Side-chain swaps in a minibinder for a bacterial DUF3291 domain-containing protein

How does a small protein hold on to a surface that mixes oily and charged groups? This site on a bacterial DUF3291 domain-containing protein sets phenylalanines and methionines, which favor burial, among lysines, arginines and acids, which need water or a polar partner.

The target: MHLAELNISFAKANIDDPLLKDFVDNIPSVNATAESSRGYVWRFKDSYSKVLSYRLFGNPNTLINLSVWESADALKQFMFETHHLDIMKRRNEWFEKPSSHNFVMWWIPKGHIPSLEEAKERLEHLREHGESEYAFTFRQFFEPSDSGATTETAQNQM

The starting 70-residue binder: LDLDATILEIIPDPYAPPEEADRQVFVIAEVRPVGSTDSIIVTVQADTKIYPTRADLVERVKEEVREMLQ

A model of the two together, with the target as the first chain:
């Protein structure tokens, strides 16, 4: 199994606005870091399409980050790499505070590439039901099921 | 397994939903087995209502690393 991750953020202004300059200037280096990270598999490369952002999330200033990783450790290593971490700490300068869940993970078969529609459905499931094997966060993480069908019951919080 | 953990940073979880924003953190820590000079840097998600003190967060980090080593 591979781990898929979606996060969305609503920018405070148009991507061309001087308010977002520092964020935009760092995009190429952050993408290069992700692509060179151990356990990186794939990322969606049209993160700033106003048409897709509006159609899927009702806001043309939506940043869409969808990526695939070999493991949760691989994703965490990228997320907390120093350069990405510095950007993440500054999010409130560029992006509105979320009104609901804006980050979701789910397991996919190796070789599967998730669509934006699939990712949106997983985020909506998380928003309606909370964390589950189907859609989860680091607050309540779920391991992948065995390929032969699982008999293990997920535990509540520890 | 006896571990030493030193918290390097505690960061509010930027992905926490609004109702959780004041509880959910990521803890960045250096962890090593007692008596070893080798260490790793880990990042661990924690709920500060369950782990309200810095000492509690150190234990949360150690719990996570013990699970990784199984």
């Amino acid at each position: 199994m591979h781990l898929a991750e979606l996060n969305i953020s609503f920018a405070k202004a148009n991507i061309d606005d001087p308010l977002l300059k520092d964020f935009v200037d760092n995009i190429p280096s952050v993408n290069a870091t992700a692509e060179s990270s151990r356990g990186y598999v794939w990322r969606f490369k049209d993160s700033y399409s106003k048409v897709l952002s509006y159609r899927l999330f009702g806001n043309p200033n939506t940043l869409i980050n969808l990526s695939v990783w070999e493991s949760a450790d691989a994703l965490k290593q990228f997320m907390f790499e120093t350069h990405h971490l510095d950007i993440m700490k500054r999010r409130n300068e560029w992006f509105e505070k979320p009104s609901s869940h804006n980050f979701v993970m789910w397991w996919i078969p190796k070789g599967h590439i998730p669509s934006l529609e699939e990712a949106k459905e997983r985020l909506e499931h998380l928003r309606e039901h909370g964390e589950s094997e189907y859609a989860f966060t680091f607050r309540q993480f779920f391991e992948p099921s065995d390929s032969g069908a699982t008999t293990e019951t997920a535990q509540n919080q520890m | 397994l006896d571990l030493d953990a030193t918290i390097l940073e505690i960061i509010p979880d930027p992905y926490a939903p609004p109702e959780e924003a004041d509880r959910q953190v990521f803890v960045i820590a250096e962890v090593r087995p007692v008596g070893s000079t080798d260490s790793i840097i880990v990042t661990v998600q924690a709920d500060t209502k369950i782990y309200p003190t810095r000492a509690d967060l150190v234990e949360r980090v150690k719990e996570e690393v013990r699970e990784m080593l199984q």

All structures and binding outcomes here come from computed predictions, not measurements. Each step alters the incumbent, the best design so far. Swapped residues belong to the binder, and the partners they touch belong to the target.

Step 1. Q: Loop residue Y15 rests against the target's N7, M79, M88 and F103. What does Y15F do? A: Predicted affinity is higher, and this becomes the incumbent. F15 keeps the nonpolar partners and drops N7. Elsewhere, binder Q45 gains R139 and binder P14 loses M88. This largely oily patch probably suits a ring with no hydroxyl to bury.

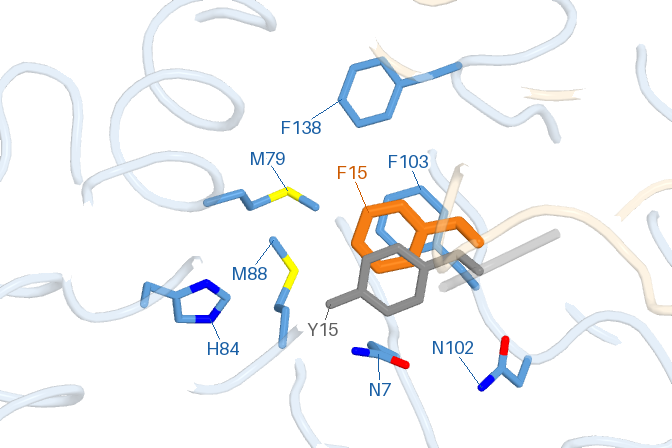
Y15F near M79, M88 and F103, with the old side chain gray, the new one orange and target residues blue. In every panel, a dashed line is a polar contact in that particular model; only those that persist from model to model count as bonds in the text.

Step 2. Q: Loop residue E20 forms a salt bridge with target R139. What follows from E20W? A: Predicted affinity is about the same, so the incumbent stays. Tryptophan lies against R139, and contact between ring and arginine may make up for the lost charge pair.

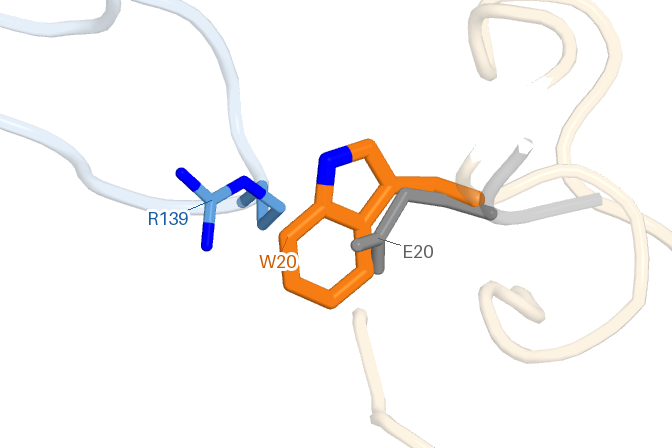
E20W beside target R139.

Step 3. Q: Loop prolines P14 and P18 touch R91 and S99/S100 respectively, Q24 on strand 2 touches R139, and helix residue E64 pairs with K76. How does P14W+P18L+Q24D+E64I fare? A: Predicted affinity is lower. No reliable bound structure emerges, so new contacts are unknown. A looser loop or the missing salt bridge could be responsible.

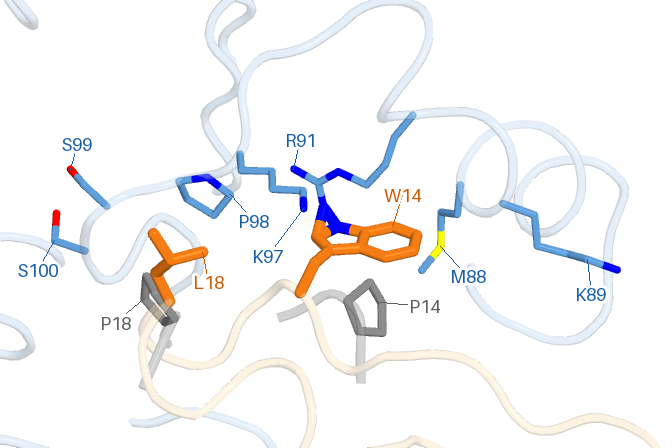
P14W and P18L near target M88, R91, S99 and S100.

Step 4. Q: I11 on strand 1 grazes F80, L85 and K89, P18 meets S99 and S100, and loop residues K49 and Y51 have no lasting target partner. What about I11Y+P18E+K49G+Y51D? A: Predicted affinity is far lower, and the binder's placement is uncertain. The swaps might disturb the interface or the binder's own fold.

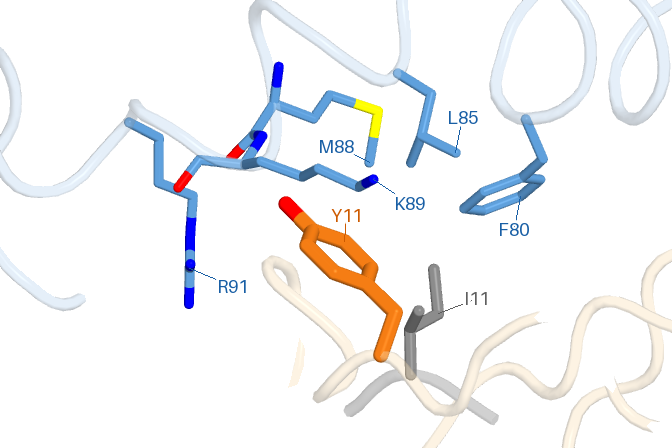
I11Y near target F80, L85 and K89.

Step 5. Q: P18 sits against the target loop at S99 and S100. What happens with P18L alone? A: Predicted affinity comes out lower, with no dependable complex to inspect. Proline restricts the backbone as leucine cannot, so it may hold this loop in shape. This swap could account for the drop in step 3, though that does not clear its companions.

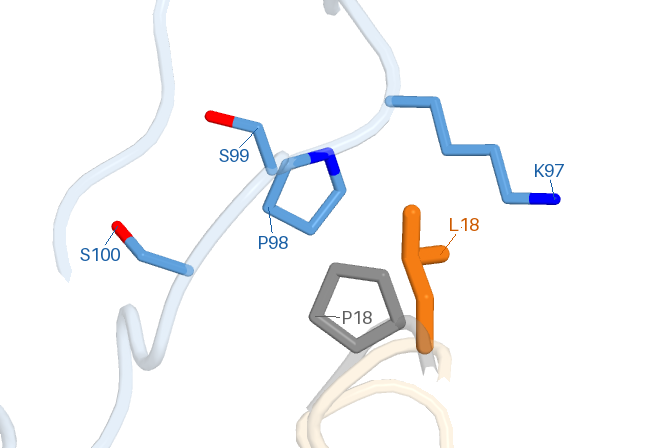
P18L beside target K97, P98, S99 and S100.

Step 6. Q: F15 contacts M79, M88 and F103, P18 the target serines, and Q24 R139. On strand 3, T43 touches F80 and makes a backbone hydrogen bond to K76. Where does F15L+P18A+Q24N+T43N lead? A: To far lower predicted affinity, without a trustworthy bound arrangement. Shorter side chains at 15, 18 and 24 may leave gaps, but their effects cannot be separated.

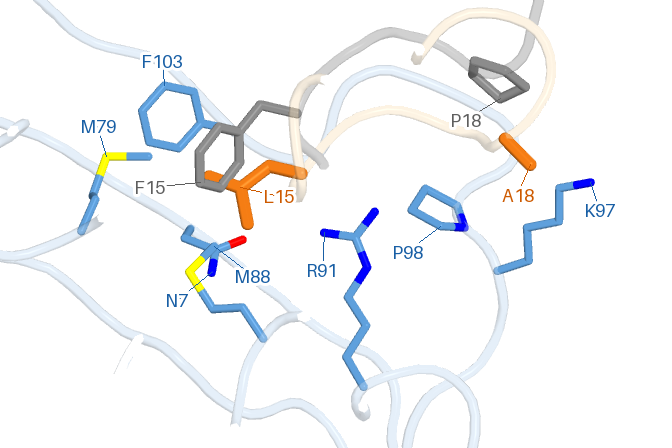
F15L and P18A near target M79, M88, P98 and F103.

Step 7. Q: Return to E20 and its salt bridge with target R139. What does E20Q change? A: Predicted affinity is essentially unchanged, and the incumbent stands. Q20 hydrogen-bonds to R139 and rests against it. Together with step 2, this suggests that position 20 needs no negative charge.

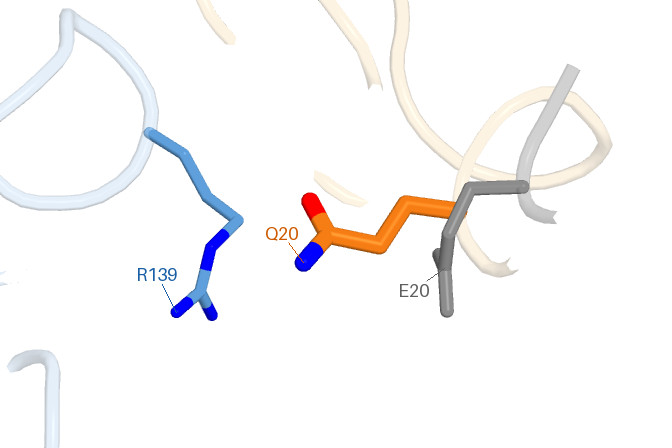
E20Q beside target R139.

Step 8. Q: F26 on strand 2 lies against F80 and F138, P14 touches R91, T43 meets K76 and F80, and I41 on strand 3 has no steady partner. How does P14L+F26M+I41Y+T43L do? A: Predicted affinity is far lower, and the docking is unresolved. Altering both 26 and 43 may spoil the fit around target F80.

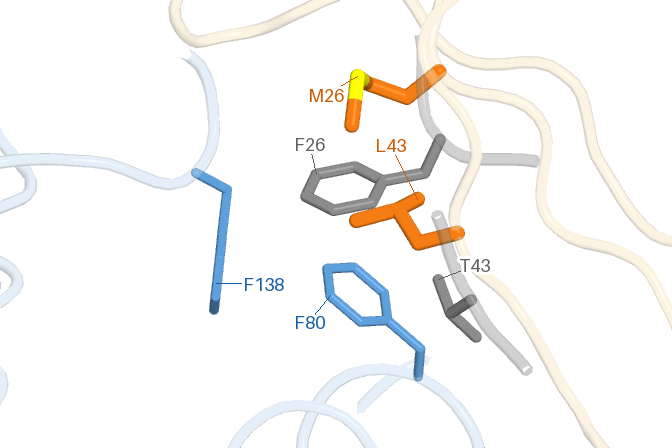
F26M and T43L near target F80 and F138.

Step 9. Q: F15 occupies its oily patch, loop residue P17 touches H101, E20 pairs with R139, and I41 lacks a partner. What comes of F15W+P17T+E20W+I41S? A: Lower predicted affinity, with no reliable contacts to read. Since E20W alone is neutral, suspicion falls on the others, perhaps crowding at 15 or added flexibility at 17.

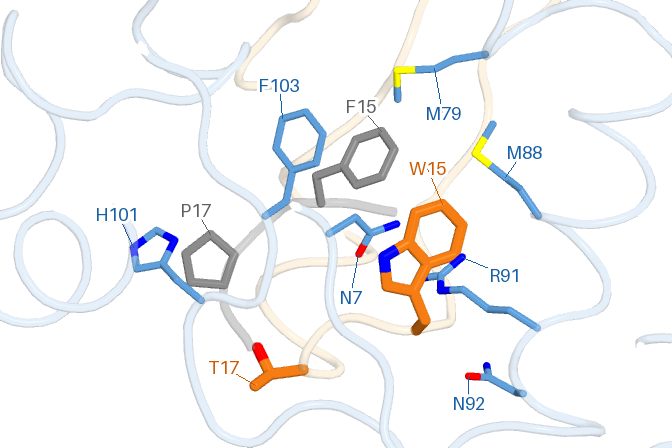
F15W and P17T, laid onto the earlier design's pose, near target M79, M88, H101 and F103.

Step 10. Q: F26 meets the rings of target F80 and F138. What does F26M do by itself? A: Predicted affinity is far lower, and no convincing complex remains. Methionine is also hydrophobic, so the site likely wants a flat, rigid ring. This swap alone could explain step 8.

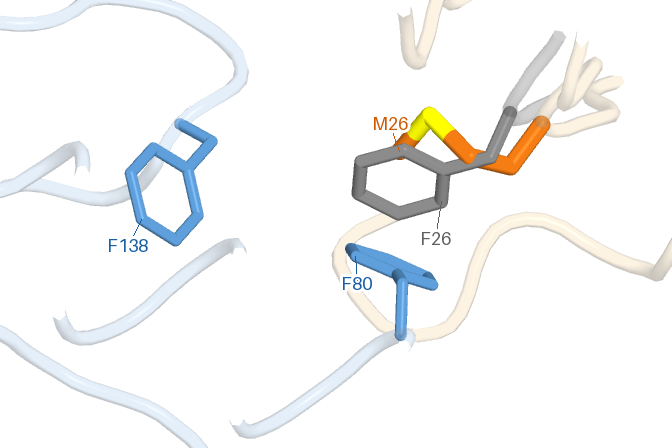
F26M beside target F80 and F138.

Step 11. Q: E9 on strand 1 forms a salt bridge with K89, F15 touches M79, M88 and F103, Q24 touches R139, and I41 has no regular contact. What about E9D+F15Y+Q24Y+I41K? A: The variant has far lower predicted affinity and no settled placement. Restoring the hydroxyl reverses step 1, and the shorter aspartate may struggle to reach K89.

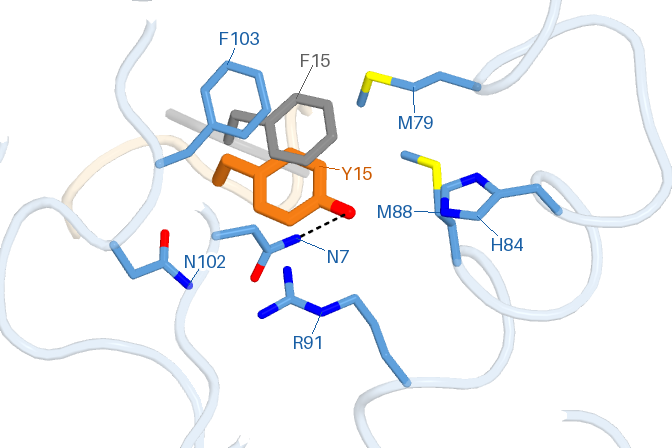
F15Y near target N7, M79, M88 and F103.

Step 12. Q: E20 pairs with R139, I28 on strand 2 only brushes L85, I41 lacks a partner, and T43 meets K76 and F80. How does E20W+I28R+I41K+T43S fare? A: Predicted affinity is far higher, and all four swaps enter the incumbent. R28 forms a salt bridge with E81, hydrogen-bonds to the F80 backbone and lies along F80 and L85. K41 touches E81 and makes a backbone hydrogen bond to Q77. S43 keeps threonine's contacts, W20 rests on R139, and binder I11 and P14 pick up K89 and M88 respectively. Long, positive side chains around acidic E81 plausibly drive the gain, though neither swap is tested alone.

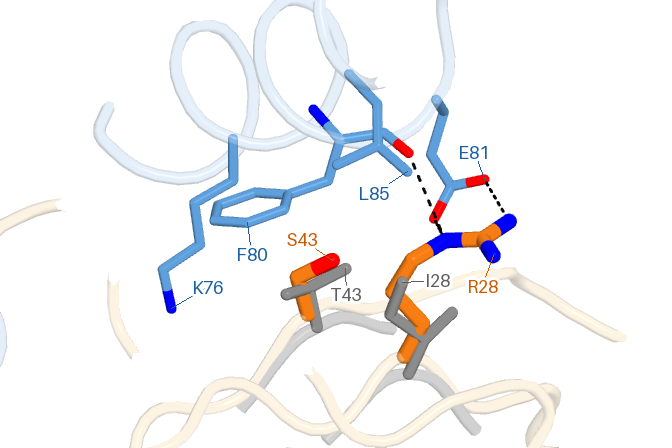
I28R and T43S near target K76, F80, E81 and L85.

Step 13. Q: E9 pairs with K89, P14 touches M88 and R91, F26 meets F80 and F138, and V44 on strand 3 makes no lasting contact. What follows from E9T+P14Y+F26I+V44Y? A: Predicted affinity is far lower, with the bound geometry in doubt. Losing the ring at 26 is a likely contributor, given step 10, and threonine cannot preserve the salt bridge.

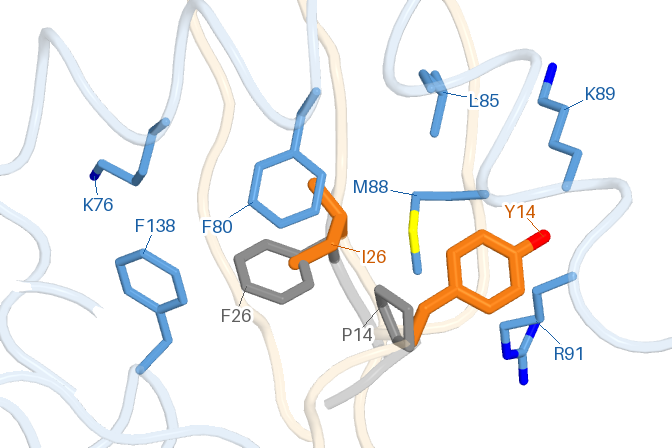
P14Y and F26I near target F80, M88, R91 and F138.

Step 14. Q: Loop residue E19 has no steady contact with the target. What does E19S do? A: Predicted affinity is higher, and the swap is kept. S19 has no steady partner either, but binder W20 gains H101 and T137, and P17 gains S100, while P14 loses R91 and P18 loses S100. Direct contacts at 19 do not explain the gain; the loop may settle differently.

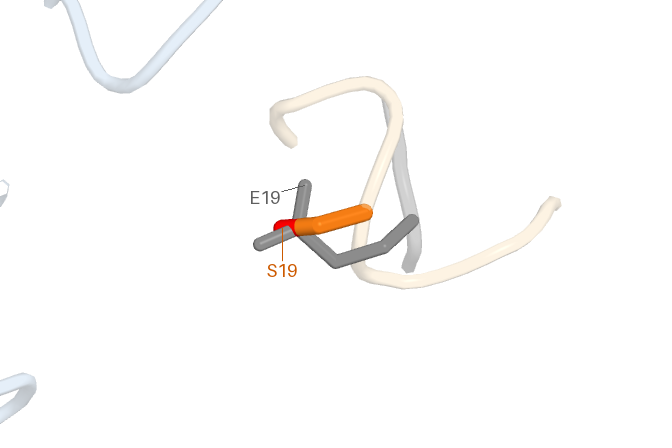
E19S, with no target residue close enough to be drawn.

Step 15. Q: F15 sits in its nonpolar patch, W20 touches H101, T137 and R139, S43 meets K76 and F80, and Q45 on strand 3 touches F138 and R139. Where does F15Y+W20E+S43T+Q45E lead? A: Predicted affinity ends up far lower, and the binder cannot be placed reliably. The hydroxyl at 15 probably costs again, and W20 may matter more now that it has extra partners.

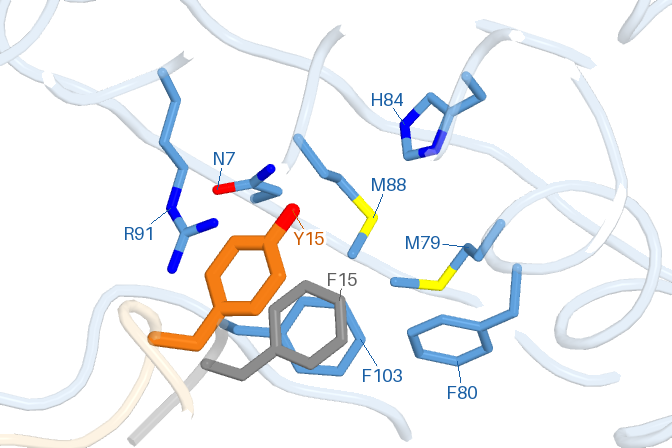
F15Y near target M79, F80, M88 and F103.

Step 16. Q: E9 pairs with K89, loop residue D13 skims R91, P17 touches S100 and H101, and S43 meets K76 and F80. How does E9D+D13Q+P17H+S43E do? A: Predicted affinity is far lower, leaving no credible complex. An acid at 43 might repel target E81, although shortening E9 or losing a proline could also contribute.

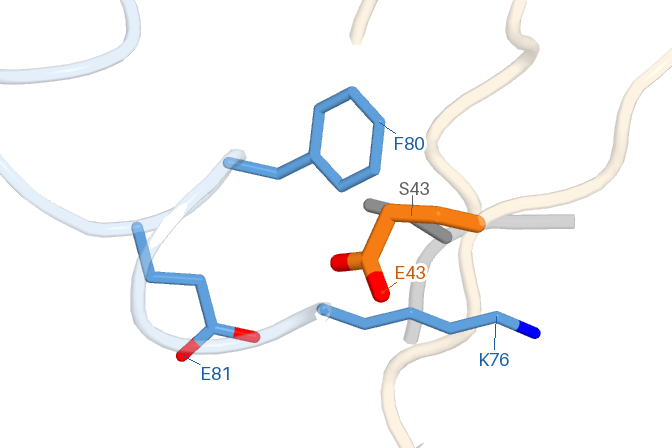
S43E near target K76, F80 and E81.

The best design carries Y15F+E19S+E20W+I28R+I41K+T43S, and its predicted affinity is far higher than the starting binder's.

Its sequence: LDLDATILEIIPDPFAPPSWADRQVFVRAEVRPVGSTDSIKVSVQADTKIYPTRADLVERVKEEVREMLQ

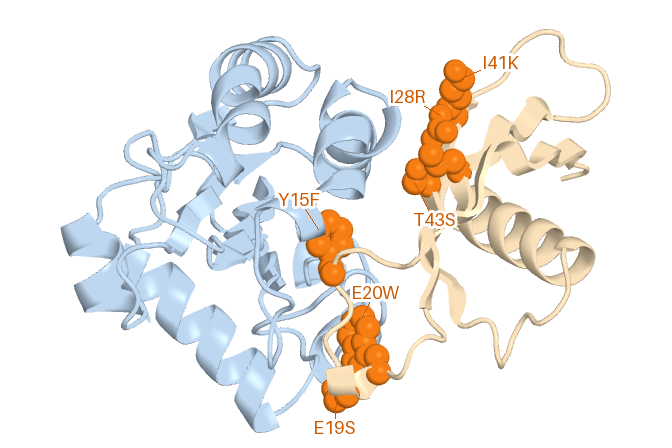
The final complex, with the target pale blue, the binder pale orange and side chains that differ from the start as orange spheres.

What, then, does this target want? The predictions favor phenylalanine at binder position 26, against target F80 and F138, and at 15, against M79, M88 and F103. In the binder's loop they favor proline at 18 and serine over glutamate at 19. Position 20 accepts glutamate, glutamine or tryptophan beside target R139 in the early design, with tryptophan retained at the end.

Along the strands, they favor R28, K41 and S43 as a set, facing target K76, Q77, F80 and E81. Binder E9 and E64 supply acids for target K89 and K76, though their value is never isolated. The clearest things to avoid, by these predictions, are methionine at 26, tyrosine at 15 and leucine at 18: shape and rigidity appear to matter here as well as oiliness.